Interviewer: The target is a bacterial Rieske (2Fe-2S) protein: MVNSQYQREFGTWIIRLQDGRFFAMESRCTHLGCTPSWMESQKKFKCPCHGSGYYITGLNFEGPAPRPMDRFKISIAEDGQLQVDKTIKYPGIPGRESNEVYPQSLLKA

The starting antibody Fv, numbered sequentially along each chain, is: VH: EVQLLESGGGLVQPGGSLRLSCAASGFLFDIYVMSWVRQAPGKGLEWVSAIEPDDGTTYYADSVKGRFTISRDNSKNTLYLQMNSLRAEDTAVYYCAKQGTYLDYWGQGTLVTVSS VL: DIQMTQSPSSLSASVGDRVTITCRASQSDSNNVNWYQQKPGKAPKLLIYAVSYLRSGVPSRFSGSGSGTDFTLTISSLQPEDFATYYCQQLGSGLRSTFGQGTKVEIK

Predicted starting complex, target first:
Amino acid sequence: MVNSQYQREFGTWIIRLQDGRFFAMESRCTHLGCTPSWMESQKKFKCPCHGSGYYITGLNFEGPAPRPMDRFKISIAEDGQLQVDKTIKYPGIPGRESNEVYPQSLLKA
Amino acid sequence: EVQLLESGGGLVQPGGSLRLSCAASGFLFDIYVMSWVRQAPGKGLEWVSAIEPDDGTTYYADSVKGRFTISRDNSKNTLYLQMNSLRAEDTAVYYCAKQGTYLDYWGQGTLVTVSS
Amino acid sequence: DIQMTQSPSSLSASVGDRVTITCRASQSDSNNVNWYQQKPGKAPKLLIYAVSYLRSGVPSRFSGSGSGTDFTLTISSLQPEDFATYYCQQLGSGLRSTFGQGTKVEIK
């Protein structure tokens, strides 16, 4: 599930994977900084500027993007809500799944 | 760990049909493109087909289009290749592959022999 | 579709040699060129993706370079375990894929 509620104002998607883990991802294409759209029926992010495609994890699989989209730190706040700390960024590593490189970017609620 | 295990290969006569399966584990199968790649004995690699994760958009090499059908069952983490109207030139080891940024994990392959 | 022409088709080299394998794409379409290694009786293994990025665990003696239509895999100092067949691959627009014909590297 991709939650776009914070995309416009905060440049962030909140994503829940089918196994129940959450992460926060910067809504910024790693090619030249356009904002990709989530294509629900196709289960991919697609950048309108030059056609980069990304899986729900942020891993790039098509187009000119050179690396996965970046993630932010996510945690449970004292009030029990999800909290995103945009001062802590996990940059996508070319060819690597960020779930594997940054297990700390994932939250299981 | 990612594991891909192909099955269903064997000997079949020309004009016959065969269905290959690939059992996947160790990753979220339903979010990735999956592919079949084949290799005829003593020859190079030939891409055969790919399928997108959710809406089932499919792609085929010209050499198999109209004869082969790729499919997936995400509830069973299984990829399939239905091969119809088989010809001698379809004889090959068939590999299942997971597509990360590129084909980053491959199965061991299953041999299909098309011979009278 | 993009065609990938790989050369040479085979080569013989000694341990310690620098080995260079080239791939030429029929069109300058993208920088989505990958290199795979295949040993006899085994499935292919990804070495290099997106022209020049080494997959985790691949020795640093392997490198990739190129742009436009011309791409190169280099082994800076050939080791006994590097004798294998190498394939380039171009992933075109969409999910269509094309492999080069392969280069067999044999030890003298």

Designer: Every structure and binding outcome here is computed rather than measured.

Interviewer: Take H:D55S, H:T101I and L:N32D, where H: and L: mark the antibody's chains and unprefixed residues are the target's. H:D55 grazes S41 and Q42, H:T101 hydrogen-bonds to N60's backbone, and L:N32 brushes G63. Would this mutant hurt the binder's grip?

Designer: Yes, predicted binding weakens sharply, with no reliable pose. Isoleucine lacks threonine's hydrogen-bonding hydroxyl, but any of the substitutions could be responsible.

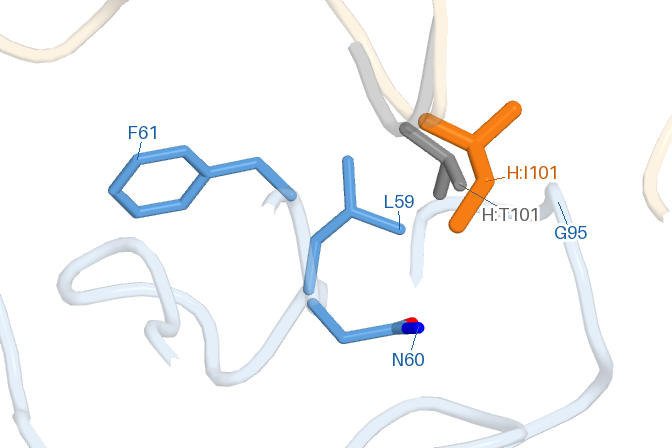
H:T101I near L59, N60 and F61, with the old side chain gray, the new orange and target residues blue. These views use one predicted model apiece and draw its polar contacts as dashes; the text counts only contacts that most of the models share.

Interviewer: H:I31, in CDR-H1, rests against I56. Does H:I31L improve binding, or is it a liability?

Designer: It's a major predicted liability, leaving no dependable complex. Leucine is equally hydrophobic but branches farther out, so shape probably matters here.

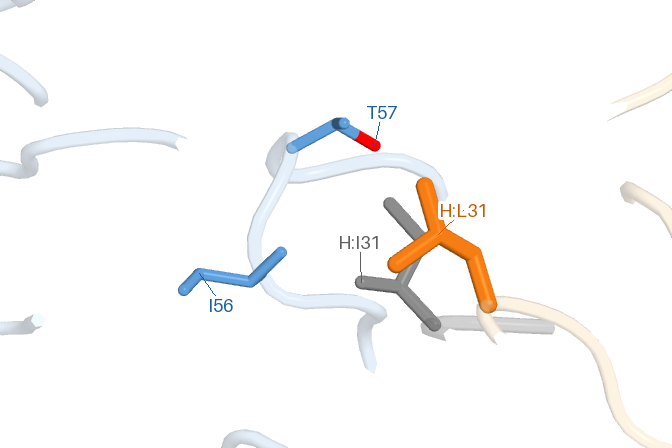
H:I31L beside I56 and T57.

Interviewer: In CDR-H3, H:G100 skims Y55 and L59 through F61, while H:T101 bonds to N60. L:G94 has no steady contact. With H:G100L, H:T101V and L:G94A, does the binder hold on differently?

Designer: Yes, it's predicted to lose hold. H:L100 meets L59, H:V101 meets F61, L:A94 stays free, and H:Y102 gains a bond to G95's backbone. These apparently don't compensate for losing the N60 bond or glycine's flexibility.

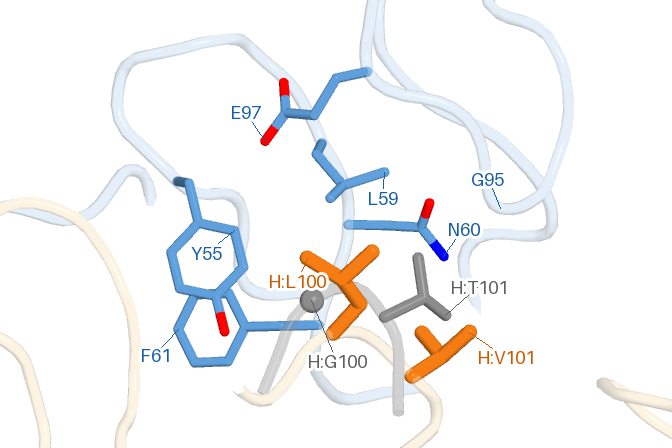
H:G100L and H:T101V near Y55, L59, N60 and F61.

Interviewer: Would ordering H:G100L with H:T101L, replacing that same lightly touching glycine and N60-bonded threonine, give me a better binder?

Designer: No, a much worse one is predicted, without a credible pose. Two leucines may crowd the loop.

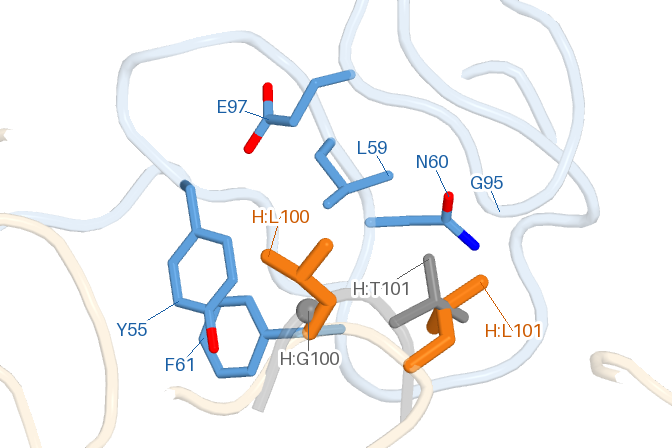
H:G100L and H:T101L near Y55, L59, N60 and F61.

Interviewer: H:D54 lies against K43, H:G100 skims Y55, and framework residue L:Y49 covers P94 and G95, bonding to their backbones. Do H:D54R, H:G100D and L:Y49I improve complementarity?

Designer: No, modelled binding worsens greatly and placement becomes uncertain. Arginine might repel K43, though the effects can't be separated.

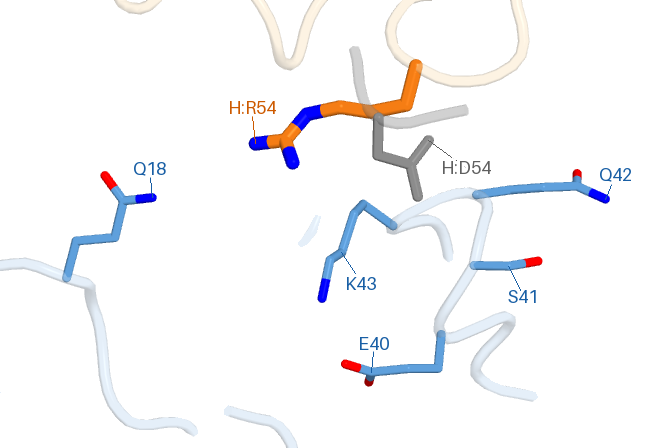
H:D54R near S41, Q42 and K43.

Interviewer: Is L:Y49N alone, replacing that ring on P94 and G95, an upgrade?

Designer: Yes, a large predicted upgrade, and it becomes the incumbent, our best so far. Asparagine only grazes those residues, but H:G100 gains a backbone hydrogen bond to Y55. Perhaps the smaller side chain lets CDR-H3 settle.

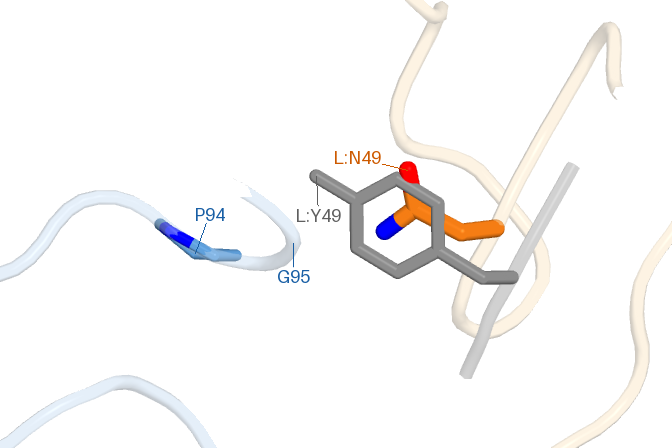
L:Y49N beside P94 and G95.

Interviewer: Would H:T101R with L:N49Y, replacing the N60-bonded threonine and the asparagine grazing P94 and G95, hurt the grip?

Designer: Yes, predicted binding falls steeply, with no trustworthy pose. This undoes the previous substitution, so arginine's own effect is unclear.

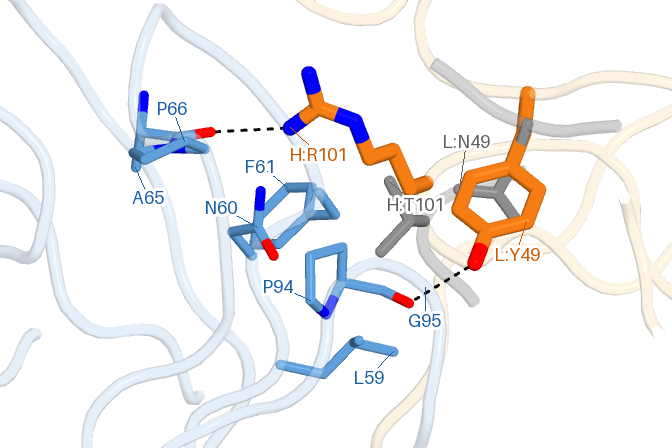
H:T101R and L:N49Y near N60, F61, P94 and G95.

Interviewer: H:L28 touches L17 and D19. H:Y32 lies against Y55 and bonds to E97. H:V33 touches Y55 and F61, its backbone bonding to Y55. Are H:L28M, H:Y32T and H:V33R an improvement or a liability?

Designer: A severe predicted liability, with no convincing complex. Losing the ring and inserting a long, charged side chain could both disrupt packing around Y55.

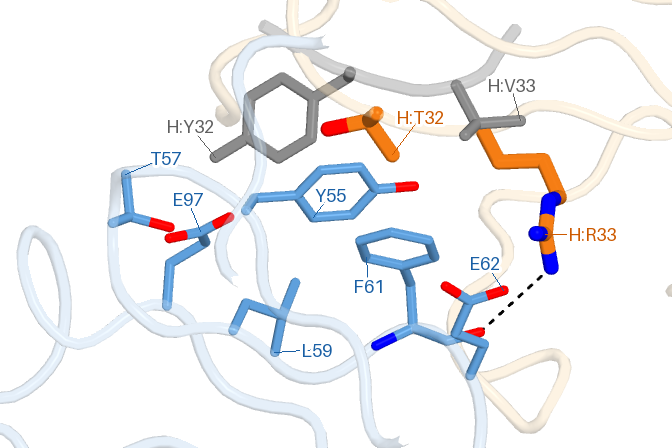
H:Y32T and H:V33R near Y55, F61 and E97.

Interviewer: H:Q99 has a backbone hydrogen bond to Y55, and L:N49 still grazes P94 and G95. Swap in H:Q99R and L:N49Y: does the hold change?

Designer: Yes, it's predicted to hold better, making this the incumbent. H:R99 keeps the Y55 bond and adds one to F61's backbone, plausibly through its longer reach. L:Y49 again covers P94 and G95, bonding to P94's backbone, while H:D54 shifts from K43 to Q42. Neither substitution gets sole credit.

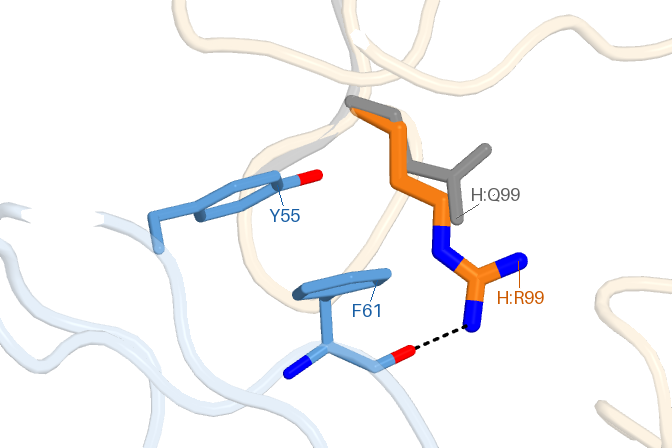
H:Q99R beside Y55 and F61.

Interviewer: H:Y32 contacts Y55 and E97, H:P53 sits against K43 and Y55, and H:R99 bonds to Y55 and F61. Would ordering H:Y32L, H:P53R and H:R99W get me something better?

Designer: No, predicted binding is far poorer, with no reliable pose. Possible causes include lost side-chain bonds to E97 and F61, and positive charge beside K43.

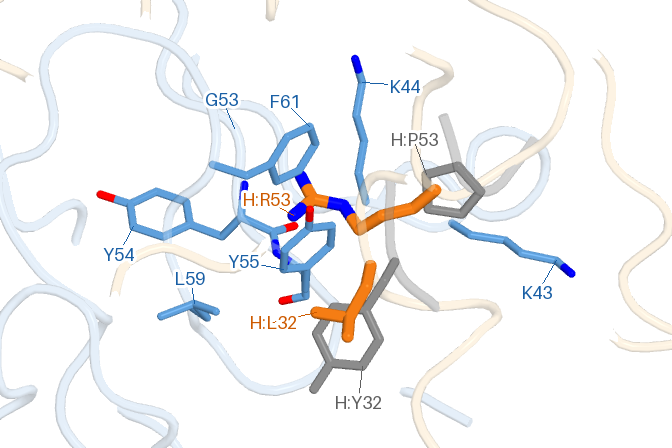
H:P53R and H:Y32L, overlaid on the incumbent's pose, near K43, K44 and Y55.

Interviewer: H:V33 touches Y55 and F61, H:T101 bonds to N60, and L:G92 has no steady contact. Do H:V33A, H:T101R and L:G92L improve complementarity?

Designer: No, computed binding worsens greatly. H:A33 keeps Y55 but loses F61, H:R101 touches N60 without the bond, and H:L28 gains L17. L:L92 stays off the target, so any harm it does is probably indirect.

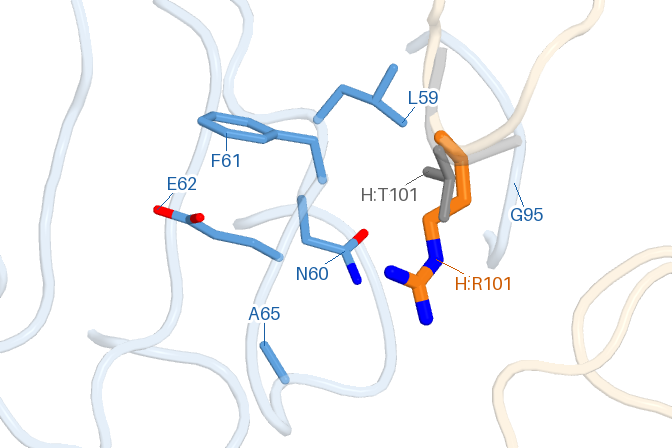
H:T101R near L59, N60 and F61.

Interviewer: H:L28 now brushes Q18 and D19, H:P53 meets K43 and Y55, and L:Y49 bonds to P94. Are H:L28I, H:P53I and L:Y49F an upgrade?

Designer: No, a predicted downgrade. H:I28 rests on Q18 and the other two keep their packing, but phenylalanine lacks the hydroxyl for the P94 bond. H:G100's bond to Y55 and H:D54's Q42 contact also vanish, perhaps because the loops shift.

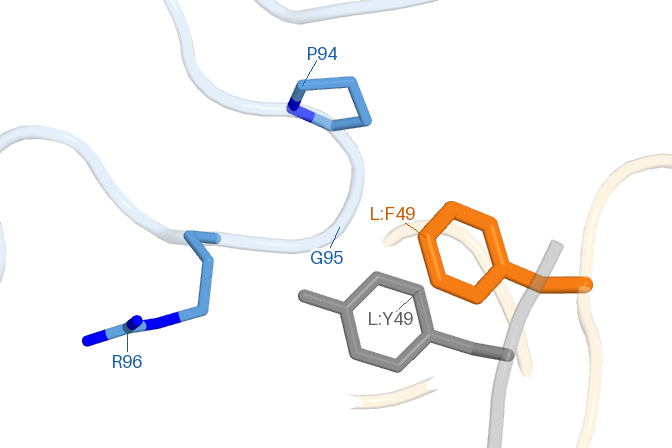
L:Y49F near P94, G95 and R96.

Interviewer: Would H:V33A, H:G56I and H:T101R hurt the grip? H:V33 touches Y55 and F61, H:G56 has no steady contact, and H:T101 bonds to N60.

Designer: No, predicted binding improves, and this becomes the incumbent. H:A33 keeps Y55, while H:R101 lies against N60 and F61 and bonds to F61's backbone. H:I31 gains Y55 and T57, and H:L28 gains L17. The earlier mutant with this alanine and arginine had L:G92L instead of H:G56I. Neither touches the target, so contacts don't explain the contrast; loop shape might.

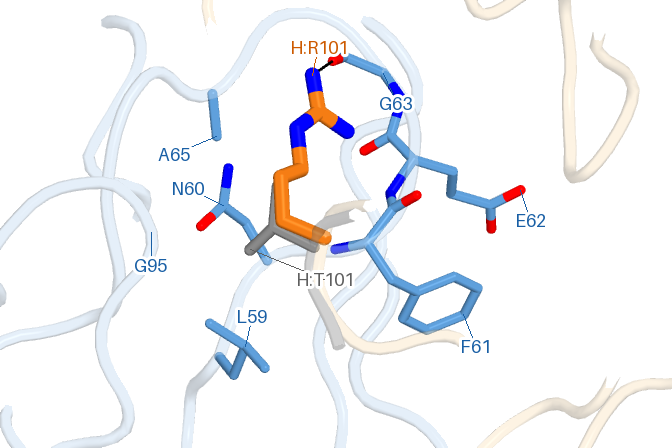
H:T101R near N60, F61 and E62.

Interviewer: H:Y32 still lies against Y55 and bonds to E97. Is H:Y32E an improvement or a liability?

Designer: A large predicted liability, with no dependable pose. Glutamate removes the ring and probably repels E97. Threonine and leucine also fared badly, alongside other substitutions, suggesting tyrosine itself matters.

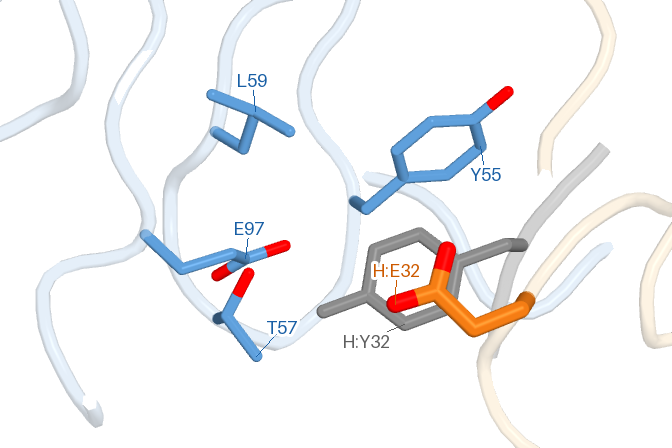
H:Y32E near Y55 and E97.

Interviewer: H:R99 bonds to Y55 and F61. Does H:R99G change the hold?

Designer: Yes, the modelled hold is much weaker. Glycine merely grazes Y55, H:I31 loses Y55 and T57, and H:R101 loses its F61 bond. The arginine seems to brace neighboring contacts too.

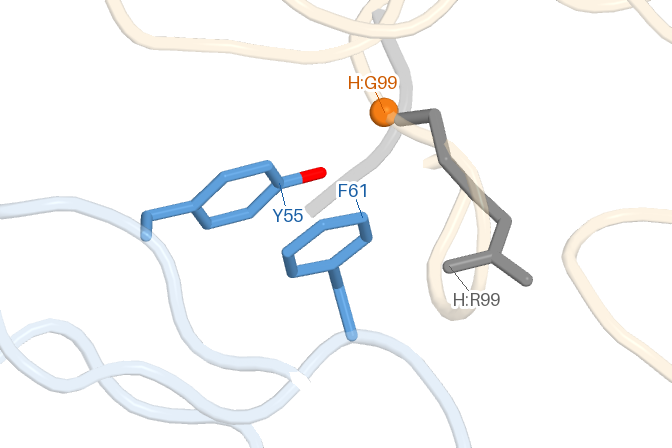
H:R99G beside Y55 and F61.

Interviewer: H:R101 touches N60 and bonds to F61. Would ordering H:R101T give me a better binder?

Designer: No, an equivalent one is predicted, so the incumbent stays. Threonine bonds to N60's backbone instead, apparently a fair trade. Arginine here therefore probably doesn't explain the earlier gain.

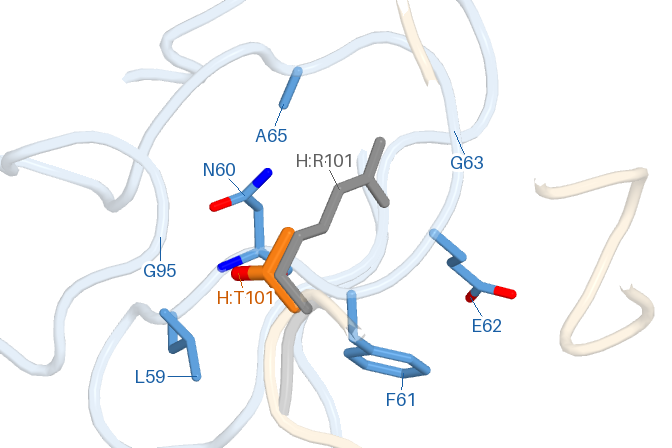
H:R101T near N60, F61 and E62.

Interviewer: H:Y59, in CDR-H2, only brushes E62. Does H:Y59L improve complementarity?

Designer: No, predicted binding worsens. Leucine makes no steady contact, and H:R101 loses its packing and bond with F61. The tyrosine may support the interface indirectly.

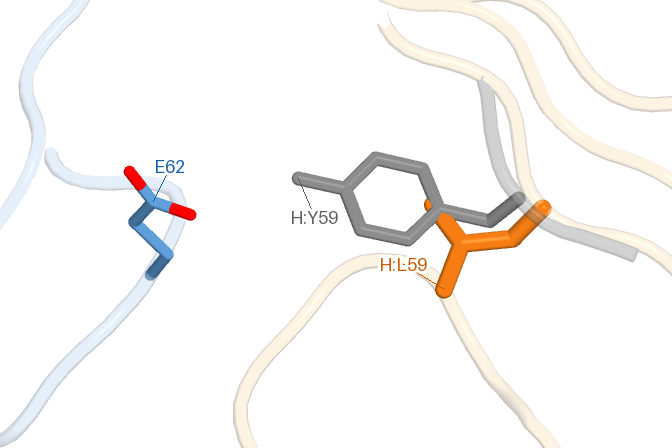
H:Y59L near E62.

Interviewer: Which design comes out best?

Designer: The one carrying H:V33A, H:G56I, H:Q99R and H:T101R, with the original light chain. Its interface is confidently modelled, and predicted binding far exceeds the start's: VH: EVQLLESGGGLVQPGGSLRLSCAASGFLFDIYAMSWVRQAPGKGLEWVSAIEPDDITTYYADSVKGRFTISRDNSKNTLYLQMNSLRAEDTAVYYCAKRGRYLDYWGQGTLVTVSS VL: DIQMTQSPSSLSASVGDRVTITCRASQSDSNNVNWYQQKPGKAPKLLIYAVSYLRSGVPSRFSGSGSGTDFTLTISSLQPEDFATYYCQQLGSGLRSTFGQGTKVEIK

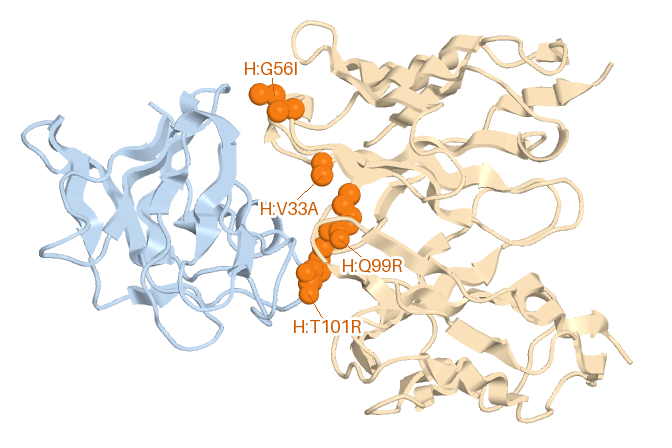
The final complex, target pale blue and binder pale orange, with changed side chains as orange spheres.

Interviewer: What does this target want from a binder?

Designer: The predictions favor surrounding Y55 with isoleucine at H:31, tyrosine at H:32 reaching E97, a small residue at H:33, and backbone bonds from H:33, H:99 and H:100. They favor hydrogen-bond donors toward the backbone of N60 and F61: arginine at H:99, and threonine or arginine at H:101. H:Y59 is worth keeping despite its slight contact. At L:49, tyrosine or asparagine can serve, depending on context. H:E52's salt bridge to K44 and L:L95's packing on F61 persist, though neither was varied.

They disfavor leucine at H:31, negative charge at H:32 and glycine at H:99. Less certainly, since these came in combinations, avoid replacing H:G100, putting purely hydrophobic residues at H:101, or placing positive charge beside K43.